User: The next-to-last residue of this target is a phenylalanine, a bulky aromatic at the very end of an edge strand, and the binder I want to discuss sits against it. The target is the Rho-binding antiterminator from Catenovulum maritimum, possibly just one domain of it. Structures and outcomes here are all computed; none has been measured.
Target sequence: MHDYFEIICMRLSHVTVTLDDGKQHSGIAQNIVKLDNNEHLVLLENNKILNIPLNKTETLEANNNPIPKHNFKVIFN
Starting binder, 80 residues: NSVEVKTLNFTVGDIPITITVRAVYDENGNPMPDKVEVEVRMSGDRSAAKKVIEAILEVRDKQGGDPEEIARFIKERLLN

Modelled complex:
Amino acid sequence: MHDYFEIICMRLSHVTVTLDDGKQHSGIAQNIVKLDNNEHLVLLENNKILNIPLNKTETLEANNNPIPKHNFKVIFN
Amino acid sequence: NSVEVKTLNFTVGDIPITITVRAVYDENGNPMPDKVEVEVRMSGDRSAAKKVIEAILEVRDKQGGDPEEIARFIKERLLN
Repeated sequence: MHDYFEIICMRLSHVTVTLDDGKQHSGIAQNIVKLDNNEHLVLLENNKILNIPLNKTETLEANNNPIPKHNFKVIFN
Repeated sequence: NSVEVKTLNFTVGDIPITITVRAVYDENGNPMPDKVEVEVRMSGDRSAAKKVIEAILEVRDKQGGDPEEIARFIKERLLN
């Protein structure tokens, strides 16, 4: 029903992820895909596509979005 | 202004989930949807991460500022 809408809405969100080692990436979320049996966030950061493994992610935060109700926080620990 | 926090704790499969929604109301008791904060903690297996994010985005499109309704909506989506 809304599989395609969910992906589109994700692509509009500015996201900051914090990895288990404390490194951060920020950019526009493009998708969540499964690579090698693990979900990855596809993130556009500084005109570069990154595939960030969620199994090494401590937090994922949608922030600073032009529509504030699209902001949220997910904590994986 | 006044603040309301609702917390739900449950499991999906073996994954413990905590949903915390913090809502703000104006002096007339009306919700202020732009000030609502939604947080989901999911300890352990991250295989449900996409479903959690999808549920959050869906509820924010459909629900006003009532934190109990927001938390319950997310829970129902995760259990289905």
What holds the two together at the start?

Expert: Two parts of the binder do. Its third strand, V38 to S43, pairs backbone to backbone with the target's K73 and I75, while R41 and S43 reach the target's N77. Its first helix lays R46 and A49 against the target's F76, and I53, I56 and L57 against the target's F72. Each round below is compared with the best design so far.

User: Begin with R41V/K50N. What do those positions do?

Expert: R41 lies along the target's I75 and hydrogen-bonds to N77. K50 rests on the target's I32, and its backbone bonds to the target's E39. With both replacements, the design is much less likely to bind, by the model, so the start stays in place. V41 keeps I75 but loses the N77 bond, and N50 has only marginal contact with I32 and E39. Valine has no polar group to offer N77, which may be part of the cost.

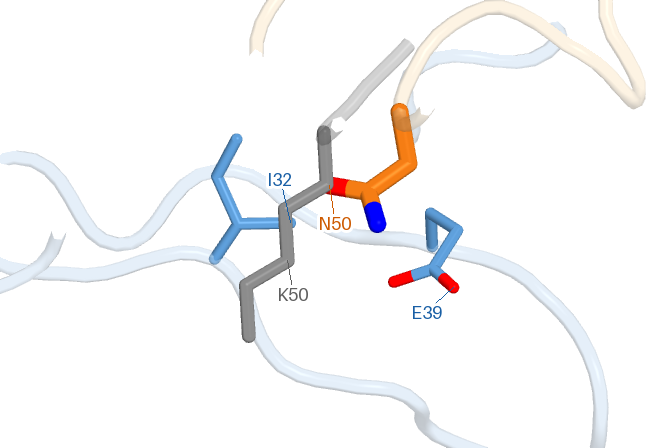
K50N in close-up, with the old side chain in gray, the new one in orange, and the target's I32 and E39 in blue. Only one of the repeated predictions is pictured each time, with dashes for its possible hydrogen bonds; the discussion ignores those that don't recur across predictions.

User: Now D34E/R41K, which keeps the charge at both positions.

Expert: D34 sits against the target's P68, and R41 has the I75 and N77 contacts just described. Predicted binding is sharply reduced, and neither replacement is kept. E34 still touches P68. K41 touches N77 without the hydrogen bond, and the strand's backbone pairing with K73 and I75 thins out. Lysine matches arginine's charge but has fewer polar groups to bond with, a plausible weakness here.

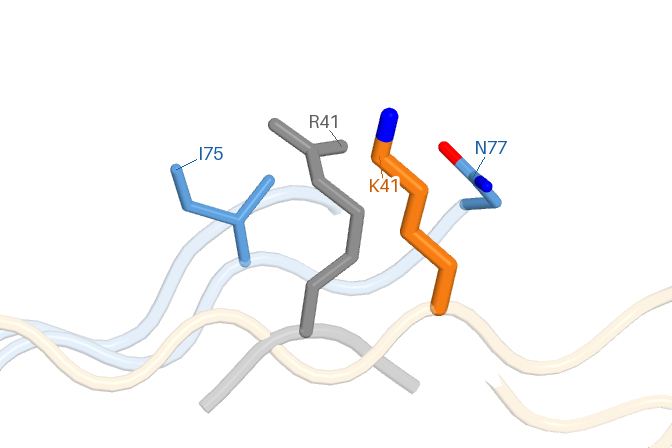
R41K in close-up, with the target's I75 and N77.

User: What about V38E/A49G?

Expert: V38 contributes backbone pairing with the target's K73, and A49 rests on the target's F76. The modelled interaction gets much weaker, so both positions revert. E38 hardly meets K73, G49 hardly meets F76, and I53 loses the target's F72. Glycine lacks even alanine's small methyl group, which probably leaves F76 less covered, though the pair can't be separated.

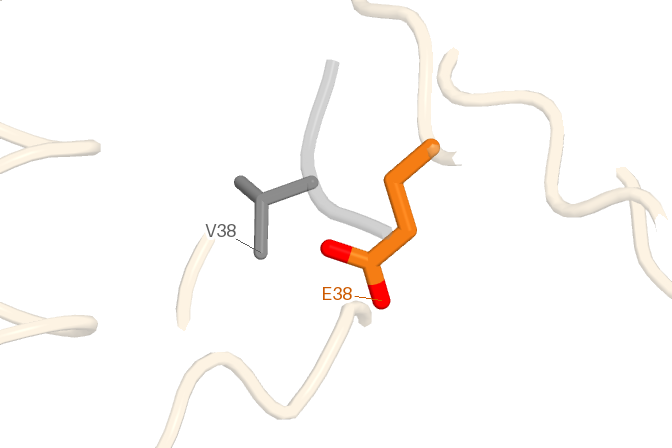
V38E in close-up, where no target residue is close enough to be drawn.

User: Next, I56Q/L57I, on the helix.

Expert: I56 lies on the target's F72, and L57 touches both C9 and F72. This round is predicted to impair binding, by a plain margin rather than a large one, and the best design so far stands. Q56 still touches F72, I57 trades C9 for the target's I8, and R60 gains a bond to the backbone of N71. The likely drawback is polarity: glutamine suits an aromatic, water-avoiding surface less well than isoleucine.

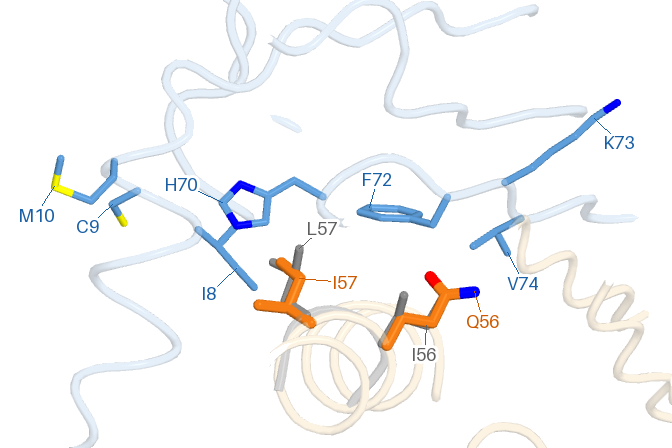
I56Q and L57I in close-up, with the target's I8, C9, M10, H70, F72, K73 and V74.

User: R41K returns, this time as R41K/E58F. What does E58 do?

Expert: E58 sits near the target's E6, where two negative charges face each other; R41 still holds I75 and N77. The pair is much less likely to bind, by the model, and is dropped. F58 finds the target's Y4, and the charge clash is gone, but K41 keeps only I75, and I53 loses L60 and F72. A new aromatic contact at the rim apparently doesn't make up for those losses.

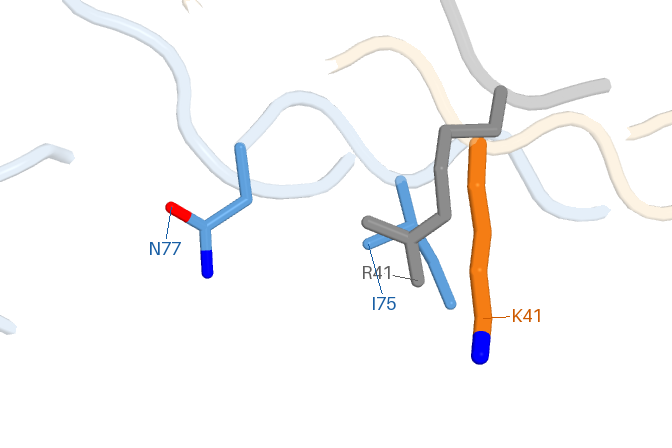
R41K in close-up, with the target's I75 and N77.

User: Consider V40I/S43A.

Expert: V40 pairs through its backbone with the target's K73 and I75, and the S43 side chain bonds to the backbone of N77. Predicted binding is reduced, and the starting residues remain. I40 keeps the same pairing, while A43 barely reaches N77. I53 also loses L60 and F72, although R46 gains a bond to the backbone of N55. Alanine has no hydroxyl to replace serine's bond, which may explain some of the drop.

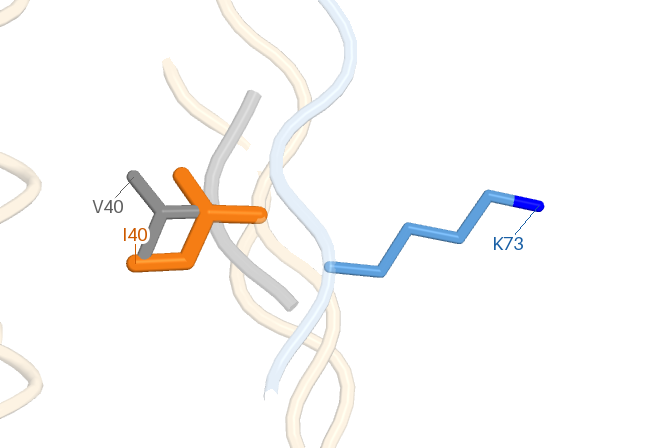
V40I in close-up, with the target's K73.

User: And R41K/M42F?

Expert: M42 covers the target's V74 and F76 and pairs through its backbone with I75, next to R41 with its N77 bond. The modelled interaction becomes far weaker, so neither replacement goes forward. F42 stays on F76 but leaves V74, and its backbone now pairs with N77 instead of I75. K41 again lacks the N77 bond. Phenylalanine is bulkier and stiffer than methionine, so it may not settle into the same space.

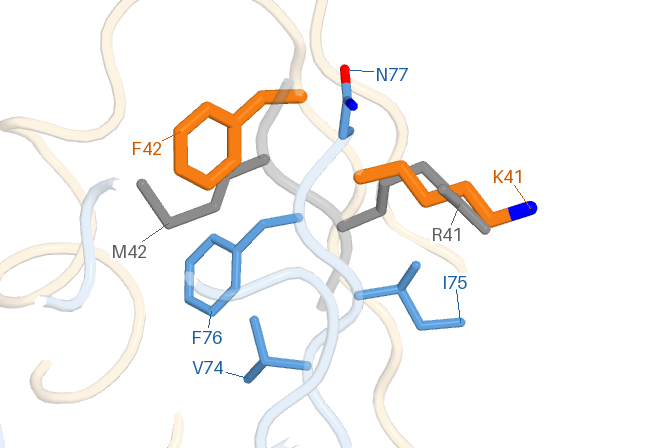
M42F and R41K in close-up, with the target's V74, I75, F76 and N77.

User: V38W/K50F brings in two large aromatics. What are they replacing?

Expert: V38 supplies backbone pairing with the target's K73; K50 lies on I32 and bonds through its backbone to the target's E39. The change is predicted to impair binding badly, and the best design so far is untouched. The model doesn't settle on a reliable placement, so there are no new contacts to interpret. Sheer bulk at both positions is a reasonable suspect, no more.

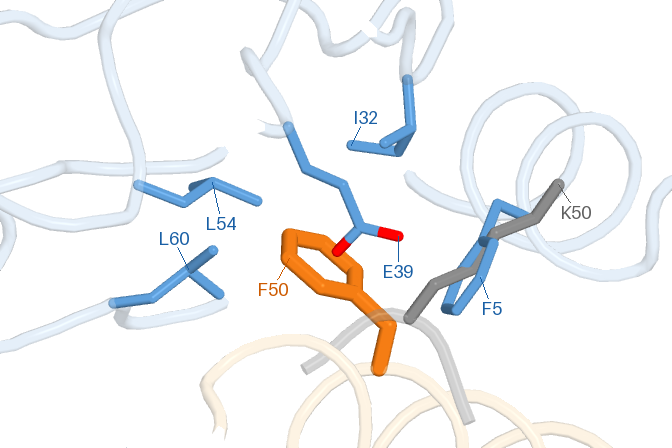
K50F in close-up, with the target's F5, I32, E39, L54 and L60.

User: What happens with S47A/D61N?

Expert: Both old residues sit at the margin: S47 grazes the target's E39, and D61 grazes C9, K69 and H70. The result is less likely to bind, by the model, and S47 and D61 stay. The contacts don't readily explain this, since N61 gains a hydrogen bond to H70 and touches F5. Elsewhere, S43 loses N77, and I53 swaps L60 for I32. One possibility is that D61's negative charge, lost in asparagine, is useful near the positive K69.

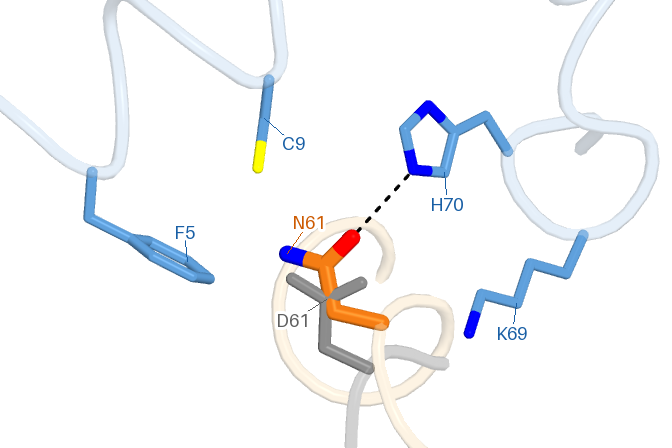
D61N in close-up, with the target's F5, C9, K69 and H70.

User: Then R41F/I53R.

Expert: I53 nestles among the target's M10, L60 and F72, while R41 has its usual hold on I75 and N77. Predicted binding falls steeply, and both old residues are retained. No trustworthy pose emerges, so the new contacts are unknown. Putting a charged arginine among greasy side chains is probably costly, though R41F changed at the same time.

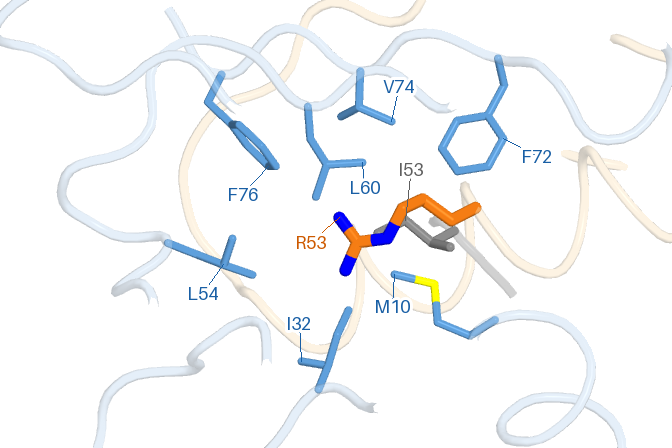
I53R, laid onto the earlier design's pose, with the target's M10, I32, L54, L60, F72, V74 and F76.

User: How does E39A/I56V fare? I mean the binder's own E39.

Expert: The binder's E39 lies along the target's I75, and I56 lies on F72. The modelled interaction gets much weaker, and the round is set aside. V56 keeps F72, but A39 barely brushes K73. I53 picks up I32 while losing L60 and F72, and S43 loses N77. Alanine is probably too short to cover I75 as glutamate does.

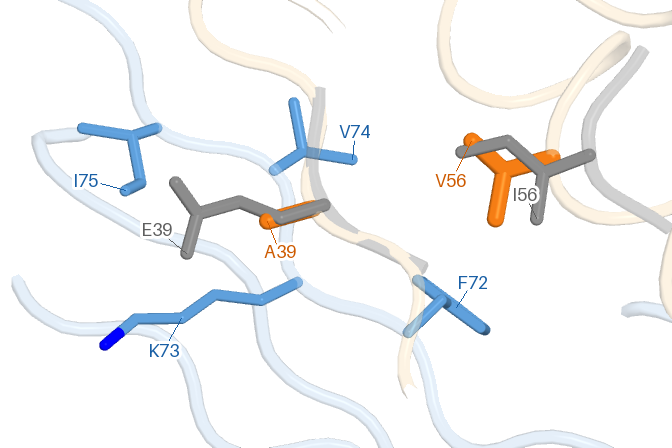
E39A and I56V in close-up, with the target's F72, K73, V74 and I75.

User: A milder version, perhaps: E39D/V40L, again on the binder.

Expert: Here the binder's E39 touches I75, and V40 pairs through its backbone with K73 and I75. The pair is predicted to impair binding strongly, so E39 and V40 remain. The model gives no dependable pose, and contacts can't say why. Aspartate keeps the charge but is shorter, so length may matter at 39; V40L could equally be responsible.

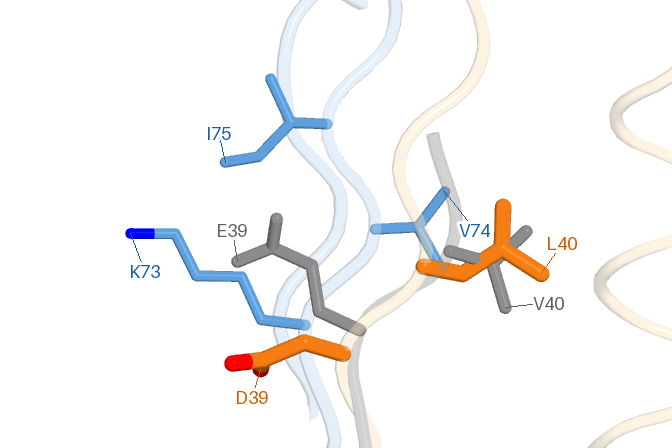
E39D and V40L in close-up, with the target's K73, V74 and I75.

User: What of R41T/R60W?

Expert: R60 rests on the target's K69 and bonds to it through both backbone and side chain, and R41 bonds to N77. By the model, this version is far less likely to bind, and both arginines are kept. W60 touches K69 and F72 but makes neither hydrogen bond, and T41 scarcely reaches I75 or N77. Threonine is much shorter than arginine, a likely handicap at 41.

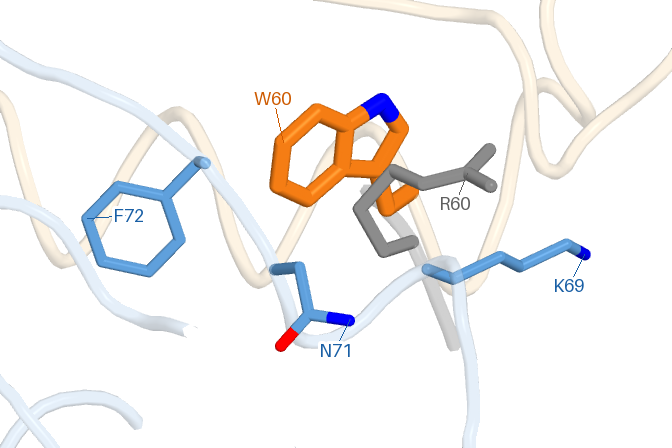
R60W in close-up, with the target's K69, N71 and F72.

User: I53Y/E54K would at least remove a charge clash, wouldn't it?

Expert: It would remove one on paper: E54 sits against the target's E6, negative beside negative. I53 fills the space between M10, L60 and F72. Predicted binding is nonetheless greatly reduced, and neither replacement is adopted. The pose is too uncertain to read contacts from. Tyrosine is larger than isoleucine and carries a polar hydroxyl, so it may fit those greasy surroundings poorly.

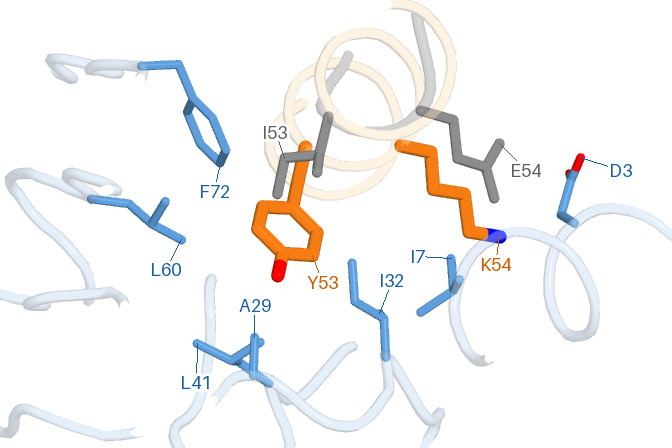
I53Y and E54K in close-up, with the target's D3, I7, A29, I32, L41, L60 and F72.

User: Now D61E/Q63D, at the end of the helix.

Expert: D61 only grazes C9, K69 and H70, and Q63 has no steady contact with the target. Predicted binding is improved, and both replacements carry forward into a new best design so far. E61 has no steady contact, but D63 bonds through its backbone to K69. R60 gives up its side-chain bond there and ends up with its positive charge near K69's. An extra negative charge close to that lysine may help.

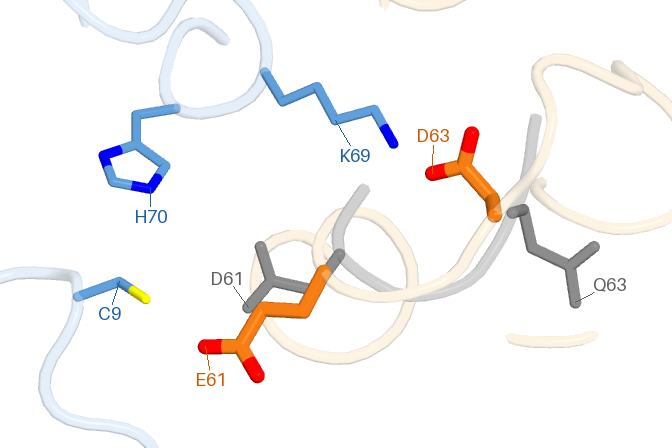
D61E and Q63D in close-up, with the target's C9, K69 and H70.

User: On that design, P16A/K50S.

Expert: P16 is away from the interface, and K50 now only rests on I32. The modelled interaction gets stronger, so A16 and S50 join the best design so far. S50 keeps I32 and bonds to the target's E39 through both backbone and side chain. The pose also shifts, bringing I53 onto L54 and F76. Serine is small and polar, which may suit a spot between a greasy residue and an acid, but P16A and the shift could contribute.

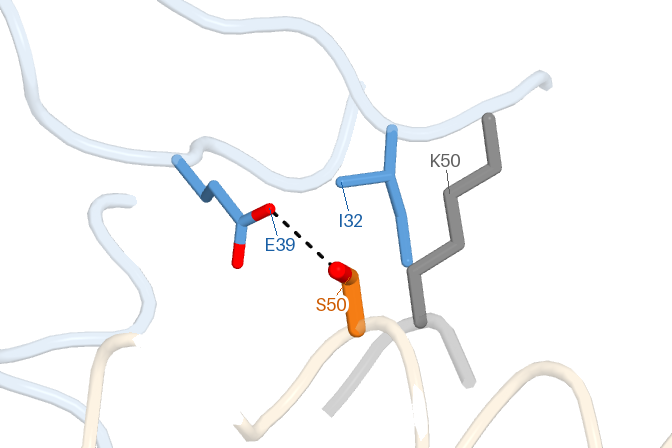
K50S in close-up, with the target's I32 and E39.

User: Does R41V/S50K undo that?

Expert: R41 touches I75 and N77, with a bond to N77, and S50 has its contacts with I32 and E39. Predicted binding is essentially unchanged, and the best design so far keeps R41 and S50. V41 retains only I75, and K50 only I32. R46 loses its salt bridge with the target's D20 but gains a bond to the backbone of L54, and I53 exchanges I32 for L60. Gains and losses may roughly cancel.

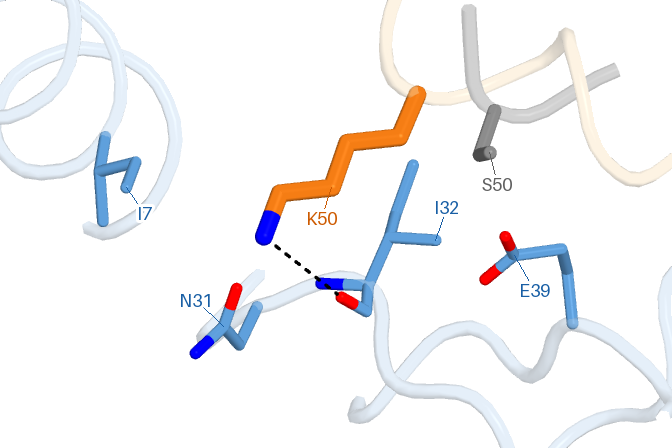
S50K in close-up, with the target's I7, N31, I32 and E39.

User: And D34L/R60G?

Expert: D34 sits on P68; R60 lies on H70 and bonds to its backbone. The design becomes much less likely to bind, by the model, and both replacements are rejected. L34 meets P68 and K69, and G60 keeps just a backbone bond to H70. The pose shifts, and the strand pairs differently: V38 now faces I75, while V40 loses K73. Glycine has no side chain to hold H70, one likely cost.

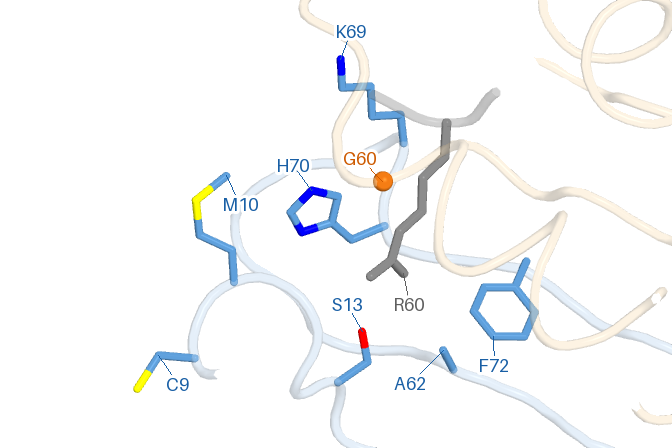
R60G in close-up, with the target's C9, M10, S13, A62, K69, H70 and F72.

User: So where does that leave the design?

Expert: The best overall carries P16A, K50S, D61E and Q63D, and is far more likely to bind than the start, by the model. In its predicted pose, E61 also bonds to H70.
Final binder: NSVEVKTLNFTVGDIAITITVRAVYDENGNPMPDKVEVEVRMSGDRSAASKVIEAILEVREKDGGDPEEIARFIKERLLN

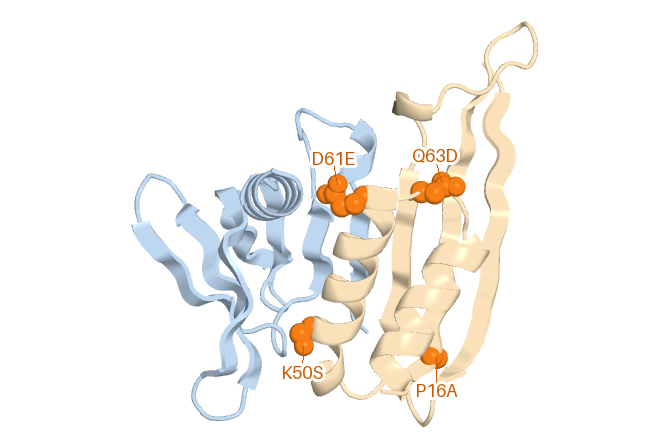
The whole final complex, with the target in pale blue, the binder in pale orange, and the side chains at P16A, K50S, D61E and Q63D as orange spheres.

User: What does this target want from a binder, then?

Expert: The predictions favor a strand that pairs with K73 and I75 of the target, and a helix that covers F72 and F76. On the strand, V38, V40 and M42 are best left alone, and the binder's E39 seems to need both its length and its charge. Every replacement there came with another, so no single one is proven harmful.

R41 calls for more care. Lysine, phenylalanine and threonine all accompanied large drops, yet valine cost nothing overall when paired with S50K. Its bond to N77 looks useful rather than essential.

On the helix, position 53 favors a greasy, medium-sized side chain: arginine and tyrosine both came with large losses. Positions 56 and 57 favor greasy residues against F72, and 49 a small one that still touches F76. R46, never varied, bonds to several target backbones and to D20.

Position 50 favors a small polar residue such as serine, but lysine did as well alongside R41V, while asparagine and phenylalanine appeared in losing pairs. Near K69 and H70, keep R60, and favor acids at 61 and 63. Avoid bulky aromatics at 38 and 50, charge at 53, and glycine at 49 or 60, remembering that each warning rests on paired replacements.